# Mutating a nanobody against a Mesorhizobium head-tail adaptor protein

The nanobody covers a patch of strands and connecting loops on the head-tail adaptor protein from Mesorhizobium, where exposed methionine, leucine and phenylalanine side chains lie beside several acidic ones. All structures and outcomes here are computed predictions, and none has been measured in an experiment.

Target sequence: MTGAGDLDRRIELQSATINNSADYNEEVLTWATYASPWAKMEFHSSTESEASARQYAEMGLFFTIRWRPGVDPKHRLIFEDGTYEILGRPREIGRRQFLKLQARLIE

Starting nanobody: EVQLVESGGGLVQAGESLRLSCAASGSLAKFYIIGWYRQPPGKQREGVAAIFSRGSTVYAESVKGRFAISKANAKNTVYLQMNSLRPEDTAVYYCKVVQIGRSYWGQGTQVTVSS

Here is the predicted structure of the unmutated complex.
């Protein structure tokens, strides 16, 4: 089980904003950090197979943060210069105590 | 193209230590994540330890406190120090490196821990 003292890694959570260029009516995706929580990082077994050679960098990584509203599977996570997509819905642990995020390196 | 060669596996008794090495044919500095996986007999491959580009590490709960991952960029080598080995640690151990758009696996090295 995750305790508050286990949250010993800093991550950034980012959301995207679609901005239009005033000059060209073009949508531009801009990512901005909306939170920099402490997280517990876990390395779990995966049903990963030879398919990993055809997919990016799946490592079975999970990040657990204190519960917060508004974390969405469309957001992304930054850790140590790597950019990770969030796989699936964040999993609530306890009654609004923690959120567990599954992450996959995308850049 | 990156080639990975694992070494250091073998047969040991419970409680003993082993150090695995994974030598890369190119610079380790270009990989975002370098890690070790293992496949126990009759089980699915599972993550053991990983080291990230800035040196942070992560471990499976079953090996925390017993295993330590490290890298030597000058030698293009990543290591897994495995202490206090248990029969449950018996597996083929694989090195994996990850960069944008691609990952690479080593061929594996057998570790067998007898009681």
């Amino acid at each position: 089980m995750t305790g508050a003292g286990d949250l010993d890694r800093r991550i950034e959570l980012q959301s995207a904003t679609i901005n239009n260029s005033a000059d060209y009516n073009e949508e531009v995706l801009t990512w901005a950090t909306y939170a920099s929580p402490w997280a517990k990082m876990e390395f779990h077994s995966s049903t990963e197979s030879e398919a990993s050679a055809r997919q990016y960098a799946e490592m079975g990584l999970f990040f657990t943060i204190r519960w917060r509203p508004g974390v969405d599977p469309k957001h992304r996570l930054i850790f140590e210069d790597g950019t990770y997509e969030i796989l699936g819905r964040p999993r609530e642990i306890g009654r609004r105590q923690f959120l567990k995020l599954q992450a996959r390196l995308i850049e | 193209e990156v080639q990975l060669v694992e070494s250091g596996g073998g047969l040991v008794q419970a409680g003993e230590s082993l150090r695995l090495s994974c030598a890369a044919s190119g610079s380790l500095a270009k990989f975002y994540i370098i890690g070790w996986y293992r496949q126990p007999p009759g089980k699915q491959r599972e993550g053991v330890a990983a080291i990230f580009s800035r040196g942070s590490t992560v471990y499976a709960e079953s090996v925390k406190g017993r295993f330590a991952i490290s890298k030597a960029n000058a030698k293009n080598t990543v290591y897994l120090q495995m202490n206090s080995l248990r029969p449950e640690d018996t597996a083929v151990y694989y090195c994996k490196v990850v960069q944008i758009g691609r990952s690479y696996w080593g061929q594996g090295t057998q570790v067998t821990v007898s009681s």

Numbering runs sequentially along each chain and follows no antibody scheme. Mutations are always in the binder. Each step modifies the incumbent, meaning the best design so far, and is compared with it.

## 1. F31H

The binder's F31, in CDR1, has no consistent contact with the target. With histidine there, the design outperforms the start in silico by a wide margin and becomes the incumbent.

H31 hydrogen-bonds to the backbone of target D81 and E107 and lies against both, as well as G82 and L105. The binder's Y32 gives up its packing with G82, L105 and E107. Histidine probably suits this polar edge because it offers a flat ring that can also make hydrogen bonds.

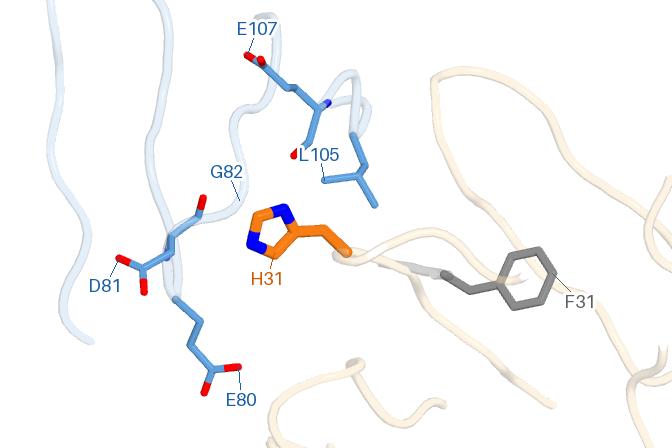
F31H near target D81, G82, L105 and E107, with the old binder laid onto the new pose; in close-ups the old side chain is gray, the new one orange and target residues blue. Each close-up shows one of several predicted models, with close polar atoms joined by dashes; the description keeps to bonds found in a majority of the models.

## 2. F52G

In CDR2, the binder's F52 rests against target M41, L61 and F79. Glycine brings a large predicted loss, and the binder no longer has a reliably modelled position. Removing the ring presumably leaves this hydrophobic cluster without a partner.

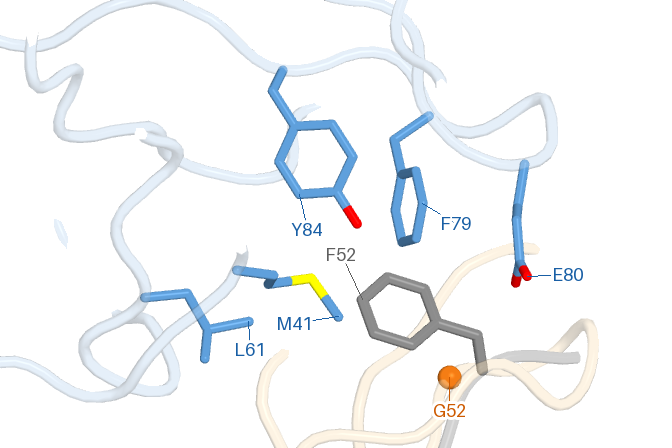
F52G beside target M41, L61 and F79.

## 3. Y32P/R54Q

The binder's Y32 only grazes target L105, while its R54 in CDR2 leans on E80 and forms a salt bridge with D81. The double mutant comes out behind in the prediction.

P32 makes no lasting contact, Q54 touches D81 without the charge pairing, and the binder shifts. Its H31 trades the bond to D81's backbone for another bond to that residue and leaves G82 and L105. Either the lost salt bridge or proline's constraint on CDR1 could be responsible.

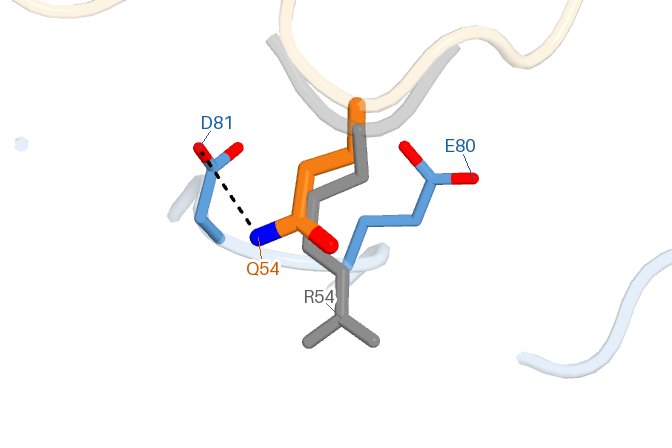
R54Q beside target E80 and D81.

## 4. H31F/F52K

This undoes the histidine bonded to target D81 and E107, and puts lysine where F52 meets M41, L61 and F79. The modelled interface deteriorates severely, with no dependable placement of the binder.

The starting design has a defined interface despite carrying F31, which points to lysine as the main problem. Burying its charge among hydrophobic groups would be costly.

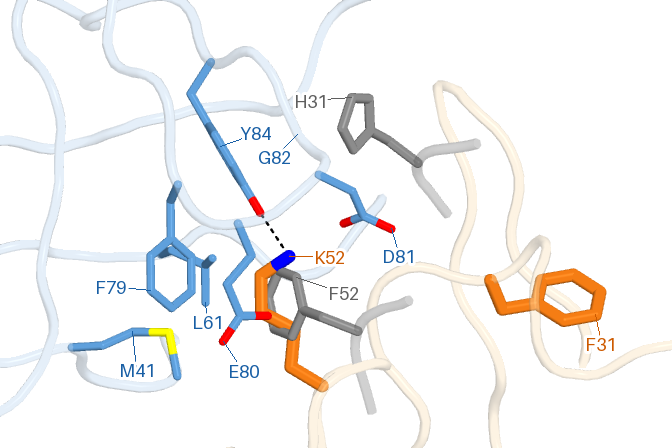
F52K and H31F, with target M41, L61, F79 and D81.

## 5. R54V

Here only the binder's R54 changes, the residue that touches target E80 and pairs with D81. The valine variant underperforms in silico.

V54 keeps the E80 contact but cannot form the salt bridge, and an added bond from binder H31 to D81 does not compensate. The lost charge may matter, or a β-branched residue may fit this loop poorly.

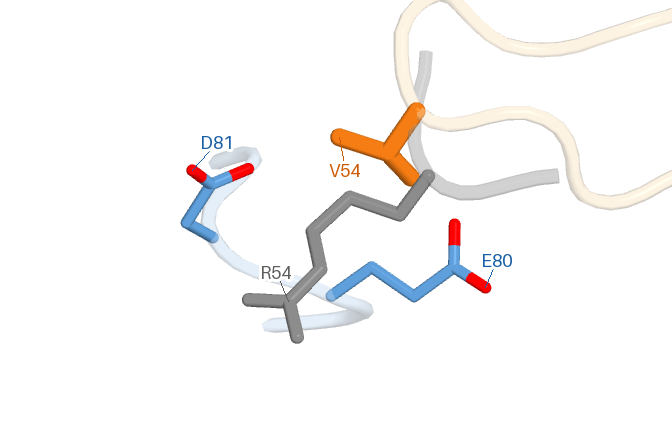
R54V next to target E80 and D81.

## 6. H31L/F52W

Leucine replaces the binder's histidine at the D81/E107 edge of the target, and tryptophan replaces its phenylalanine at the M41/L61/F79 cluster. The result is a predicted loss.

W52 retains the cluster, reaches target E80 and hydrogen-bonds to Y84. L31, however, touches only L105 and cannot reproduce histidine's hydrogen bonds. That makes leucine the likelier culprit, although tryptophan is not tested alone.

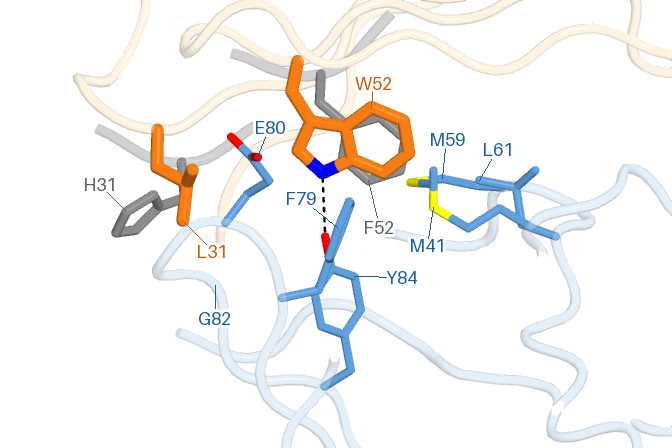
F52W and H31L, with target M41, L61, F79 and Y84.

## 7. Y32V/K96R

The binder's Y32 brushes target L105, and its K96 in CDR3 lies against E58 and bonds to that residue's backbone. This pair is predicted to be damaging.

R96 reproduces the lysine's contacts, and V32 has no stable partner. Meanwhile binder H31 loses its packing with target G82, L105 and E107. Tyrosine may help position the histidine, since both replacements tried at 32 accompany such a retreat, but each comes with a second mutation.

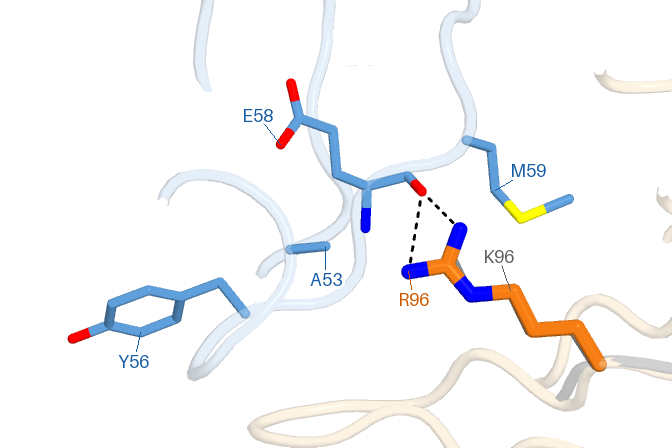
K96R near target E58 and M59, with the old binder laid onto the new pose.

## 8. F52D

Aspartate takes the place of the binder's ring against target M41, L61 and F79. The design falls far behind in the prediction, and its docking becomes uncertain. A short, charged side chain probably cannot cover the cluster, and target E80 nearby may repel it.

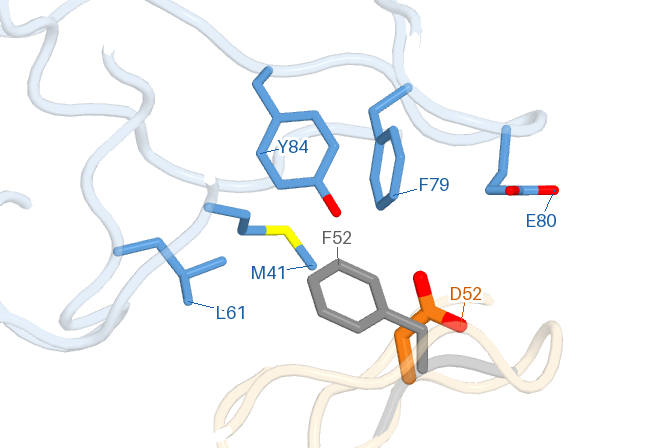
F52D with target M41, L61, F79 and E80.

## 9. A50Y

The binder's small A50, in CDR2, sits against target F43. Tyrosine is predicted to be highly damaging, and no trustworthy arrangement of the complex emerges. Most likely there is too little room for a ring where F43 approaches the nanobody.

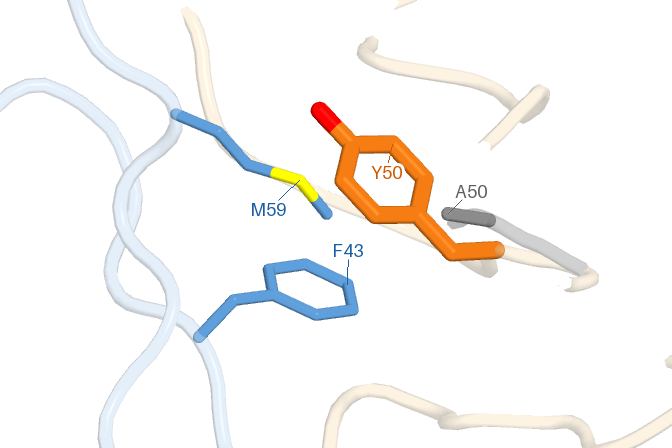
A50Y near target F43 and M59.

## 10. G55E/G101T

The binder's G55 in CDR2 skims target E80, and its G101 in CDR3 makes a backbone-to-backbone hydrogen bond with L105. Replacing both glycines gives a large predicted loss.

E55 remains at the fringe of E80, bringing like charges together. T101 has no persistent contact, so the backbone bond is gone, and binder H31 also leaves L105. Either loop may need glycine's conformational freedom, and the two effects cannot be separated.

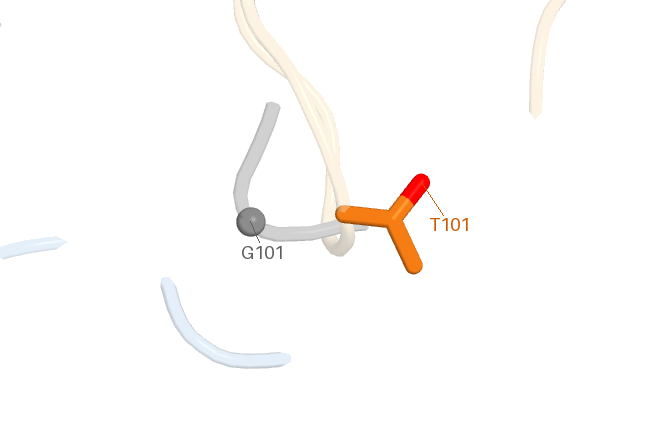
G101T, with the old binder laid onto the new pose and no target residue close enough to draw.

## 11. F52Q/G101S

These mutations affect the binder's ring on target M41, L61 and F79 and its glycine bonded to L105. The variant underperforms badly in silico.

Q52 makes only glancing contact with target F79, E80, G82 and Y84. The backbone of S101 bonds to R104, and the L105 bond is absent. Losing hydrophobic cover fits the earlier results at 52, though serine may contribute.

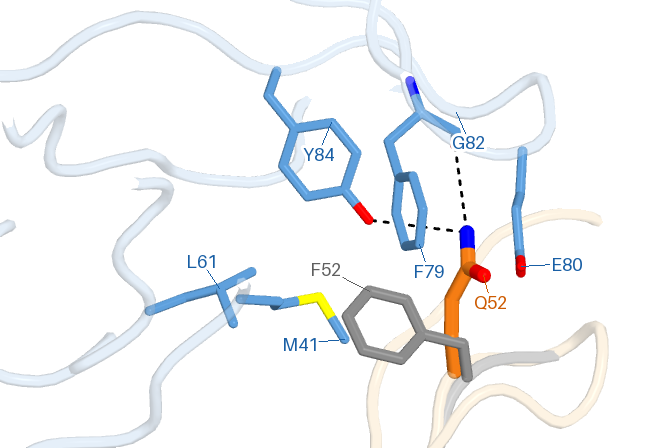
F52Q among target M41, L61, F79 and Y84.

## 12. S56R/K96R

In CDR2, the binder's S56 touches target F79 and hydrogen-bonds to E80, while K96 engages E58. With arginine at both positions, the modelled interface deteriorates sharply.

R96 again keeps the E58 contacts. R56 gains a salt bridge with E80 and lies along target R9, M41 and F79, but this puts its charge close to that of R9. Repulsion or crowding could outweigh the new pairing, and K96R may add a cost of its own.

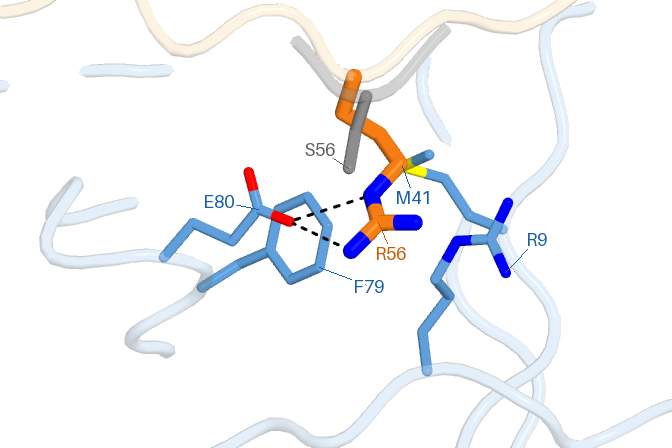
S56R beside target R9, M41, F79 and E80.

## 13. S56Y

The binder's serine that contacts target F79 and E80 now changes alone, to tyrosine. It comes out far behind in the prediction.

Y56 hydrogen-bonds to target R9 and rests on R9, M41 and F79. The E80 bond disappears, as does the bond from the backbone of binder T57 to R9. Since an uncharged residue also fares poorly, bulk looks like a problem common to both substitutions at 56.

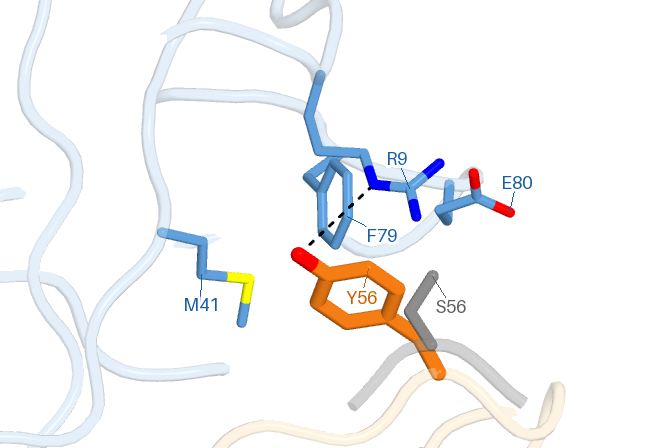
S56Y beside target R9, M41, F79 and E80.

## 14. R54G/V58L

The binder's R54 contacts target E80 and D81, and its V58 in CDR2 lies across M41, E42 and F43. Together these mutations give a predicted gain, and the design becomes the incumbent.

G54 has only a faint contact with E80, L58 touches the same residues as valine, and binder H31 loses L105. The contacts do not explain the gain. Leucine may fill the space better, or glycine may relax the loop. Either way, the salt bridge to D81 is dispensable in this combination.

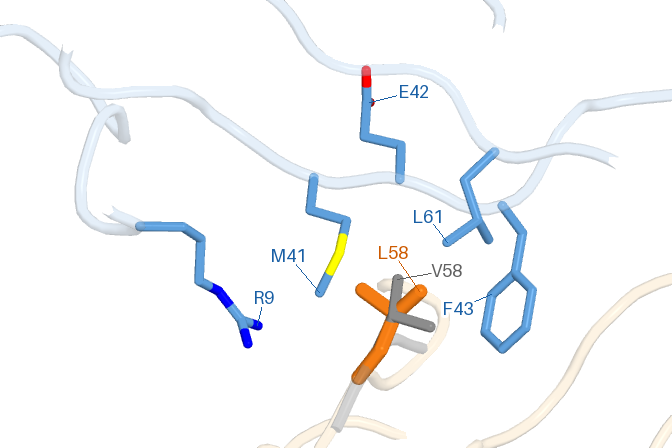
V58L against target M41, E42 and F43.

## 15. H31D

In the incumbent, binder H31 bonds to the backbone of target D81 and rests against D81, G82 and E107. Aspartate causes a large predicted loss.

D31 retains only the E107 contact, and binder G101 loses its bond to L105. New contacts from binder I33, Y37 and V98 to target M59 do not make up for this. A carboxylate is probably unwelcome between the acidic D81 and E107.

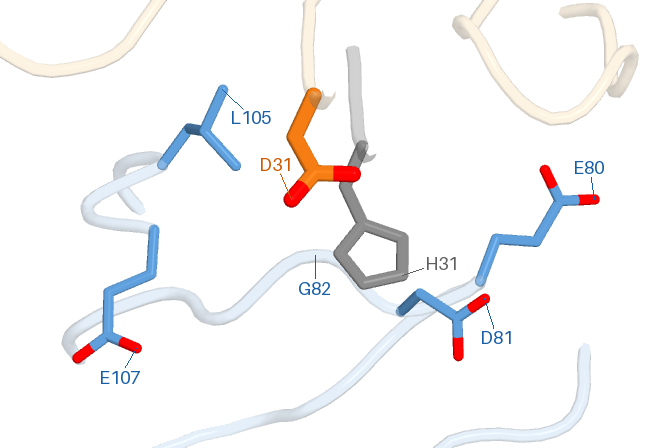
H31D near target D81, G82 and E107.

## 16. I33Y/I100R

The binder's I33 in CDR1 contacts target L105, while its I100 in CDR3 only brushes L105 and I106. The pair is predicted to be advantageous and is carried forward as the new incumbent.

Y33 spans target L61 and L105 and hydrogen-bonds to E58. That glutamate also gains a salt bridge with binder K96, a contact with V98 and a hydrogen bond with S103, while binder S56 leaves F79. R100 stays peripheral. The contacts suggest tyrosine organizes this network, but arginine's charge could also help near an acidic surface, and neither is tested alone.

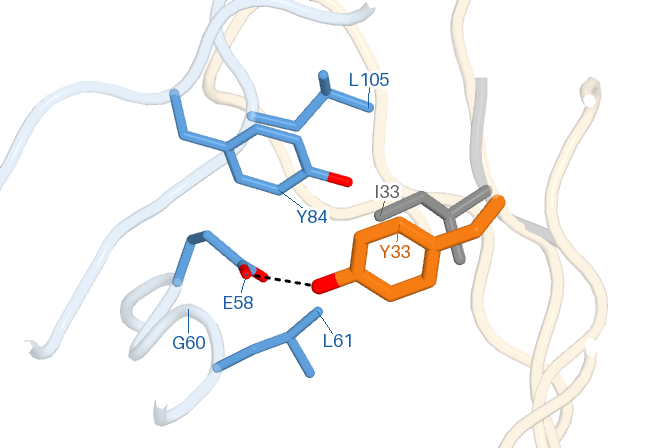
I33Y with target E58, L61 and L105.

## 17. A50T/Y59I

Both positions are in the binder's CDR2, where A50 rests on target F43 and Y59 just reaches it. The pair is predicted to be tolerated, with no clear gain, so the incumbent stays.

T50 and I59 keep those contacts, and binder A60 also meets F43. Position 50 apparently has room for modest growth, though not for tyrosine.

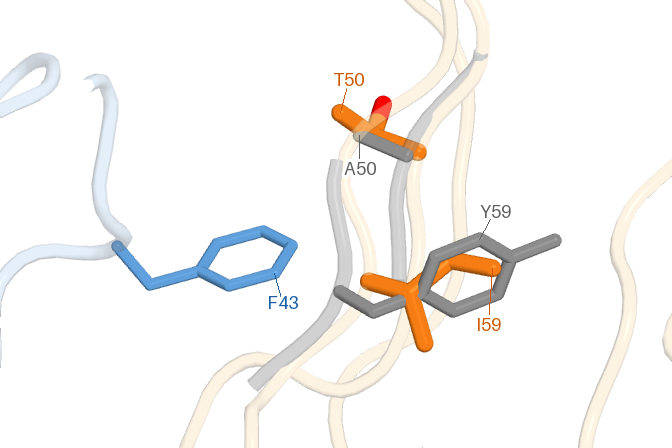
A50T and Y59I around target F43.

## 18. L58I

The binder's L58 covers target M41, E42 and F43. Isoleucine comes out about level in the prediction and is not adopted.

I58 keeps only F43, while binder S56 regains F79 and adds a backbone hydrogen bond to E80. These changes may offset one another.

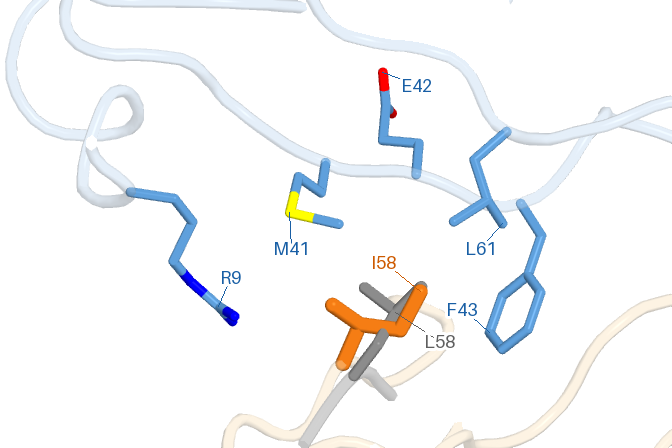
L58I beside target M41, E42 and F43.

## What the predictions favor

The best design overall comes from step 16 and carries F31H/I33Y/R54G/V58L/I100R. It far outperforms the start in silico, and its interface is modelled with confidence.

Final nanobody: EVQLVESGGGLVQAGESLRLSCAASGSLAKHYYIGWYRQPPGKQREGVAAIFSGGSTLYAESVKGRFAISKANAKNTVYLQMNSLRPEDTAVYYCKVVQRGRSYWGQGTQVTVSS

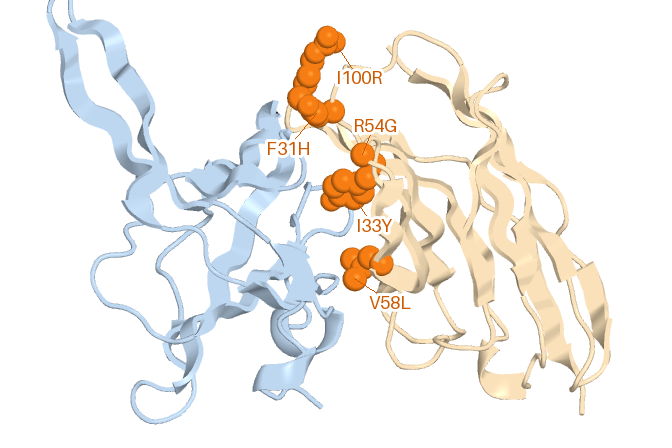
The final complex, with the target pale blue, the binder pale orange and side chains that differ from the start as orange spheres.

The predictions favor an aromatic residue at binder position 52 to cover target M41, L61 and F79. Phenylalanine is the best supported, while glycine and charged or polar replacements all accompany large losses. At 31 they favor histidine, which can both pack and hydrogen-bond at the edge formed by target D81, G82 and E107. Aspartate there is particularly unfavorable.

Around target F43, the preference is for a small residue at binder 50 and leucine or isoleucine at 58. A compact serine at 56 bonds to target E80 and appears to leave room for binder T57 to bond to R9. Bulky side chains at 50 and 56 are best avoided, even when they add contacts.

On evidence from paired mutations only, the predictions also favor tyrosine at binder 33, joining K96, V98 and S103 around target E58. They likewise support keeping Y32, G55 and G101, the last of which holds the backbone bond to target L105.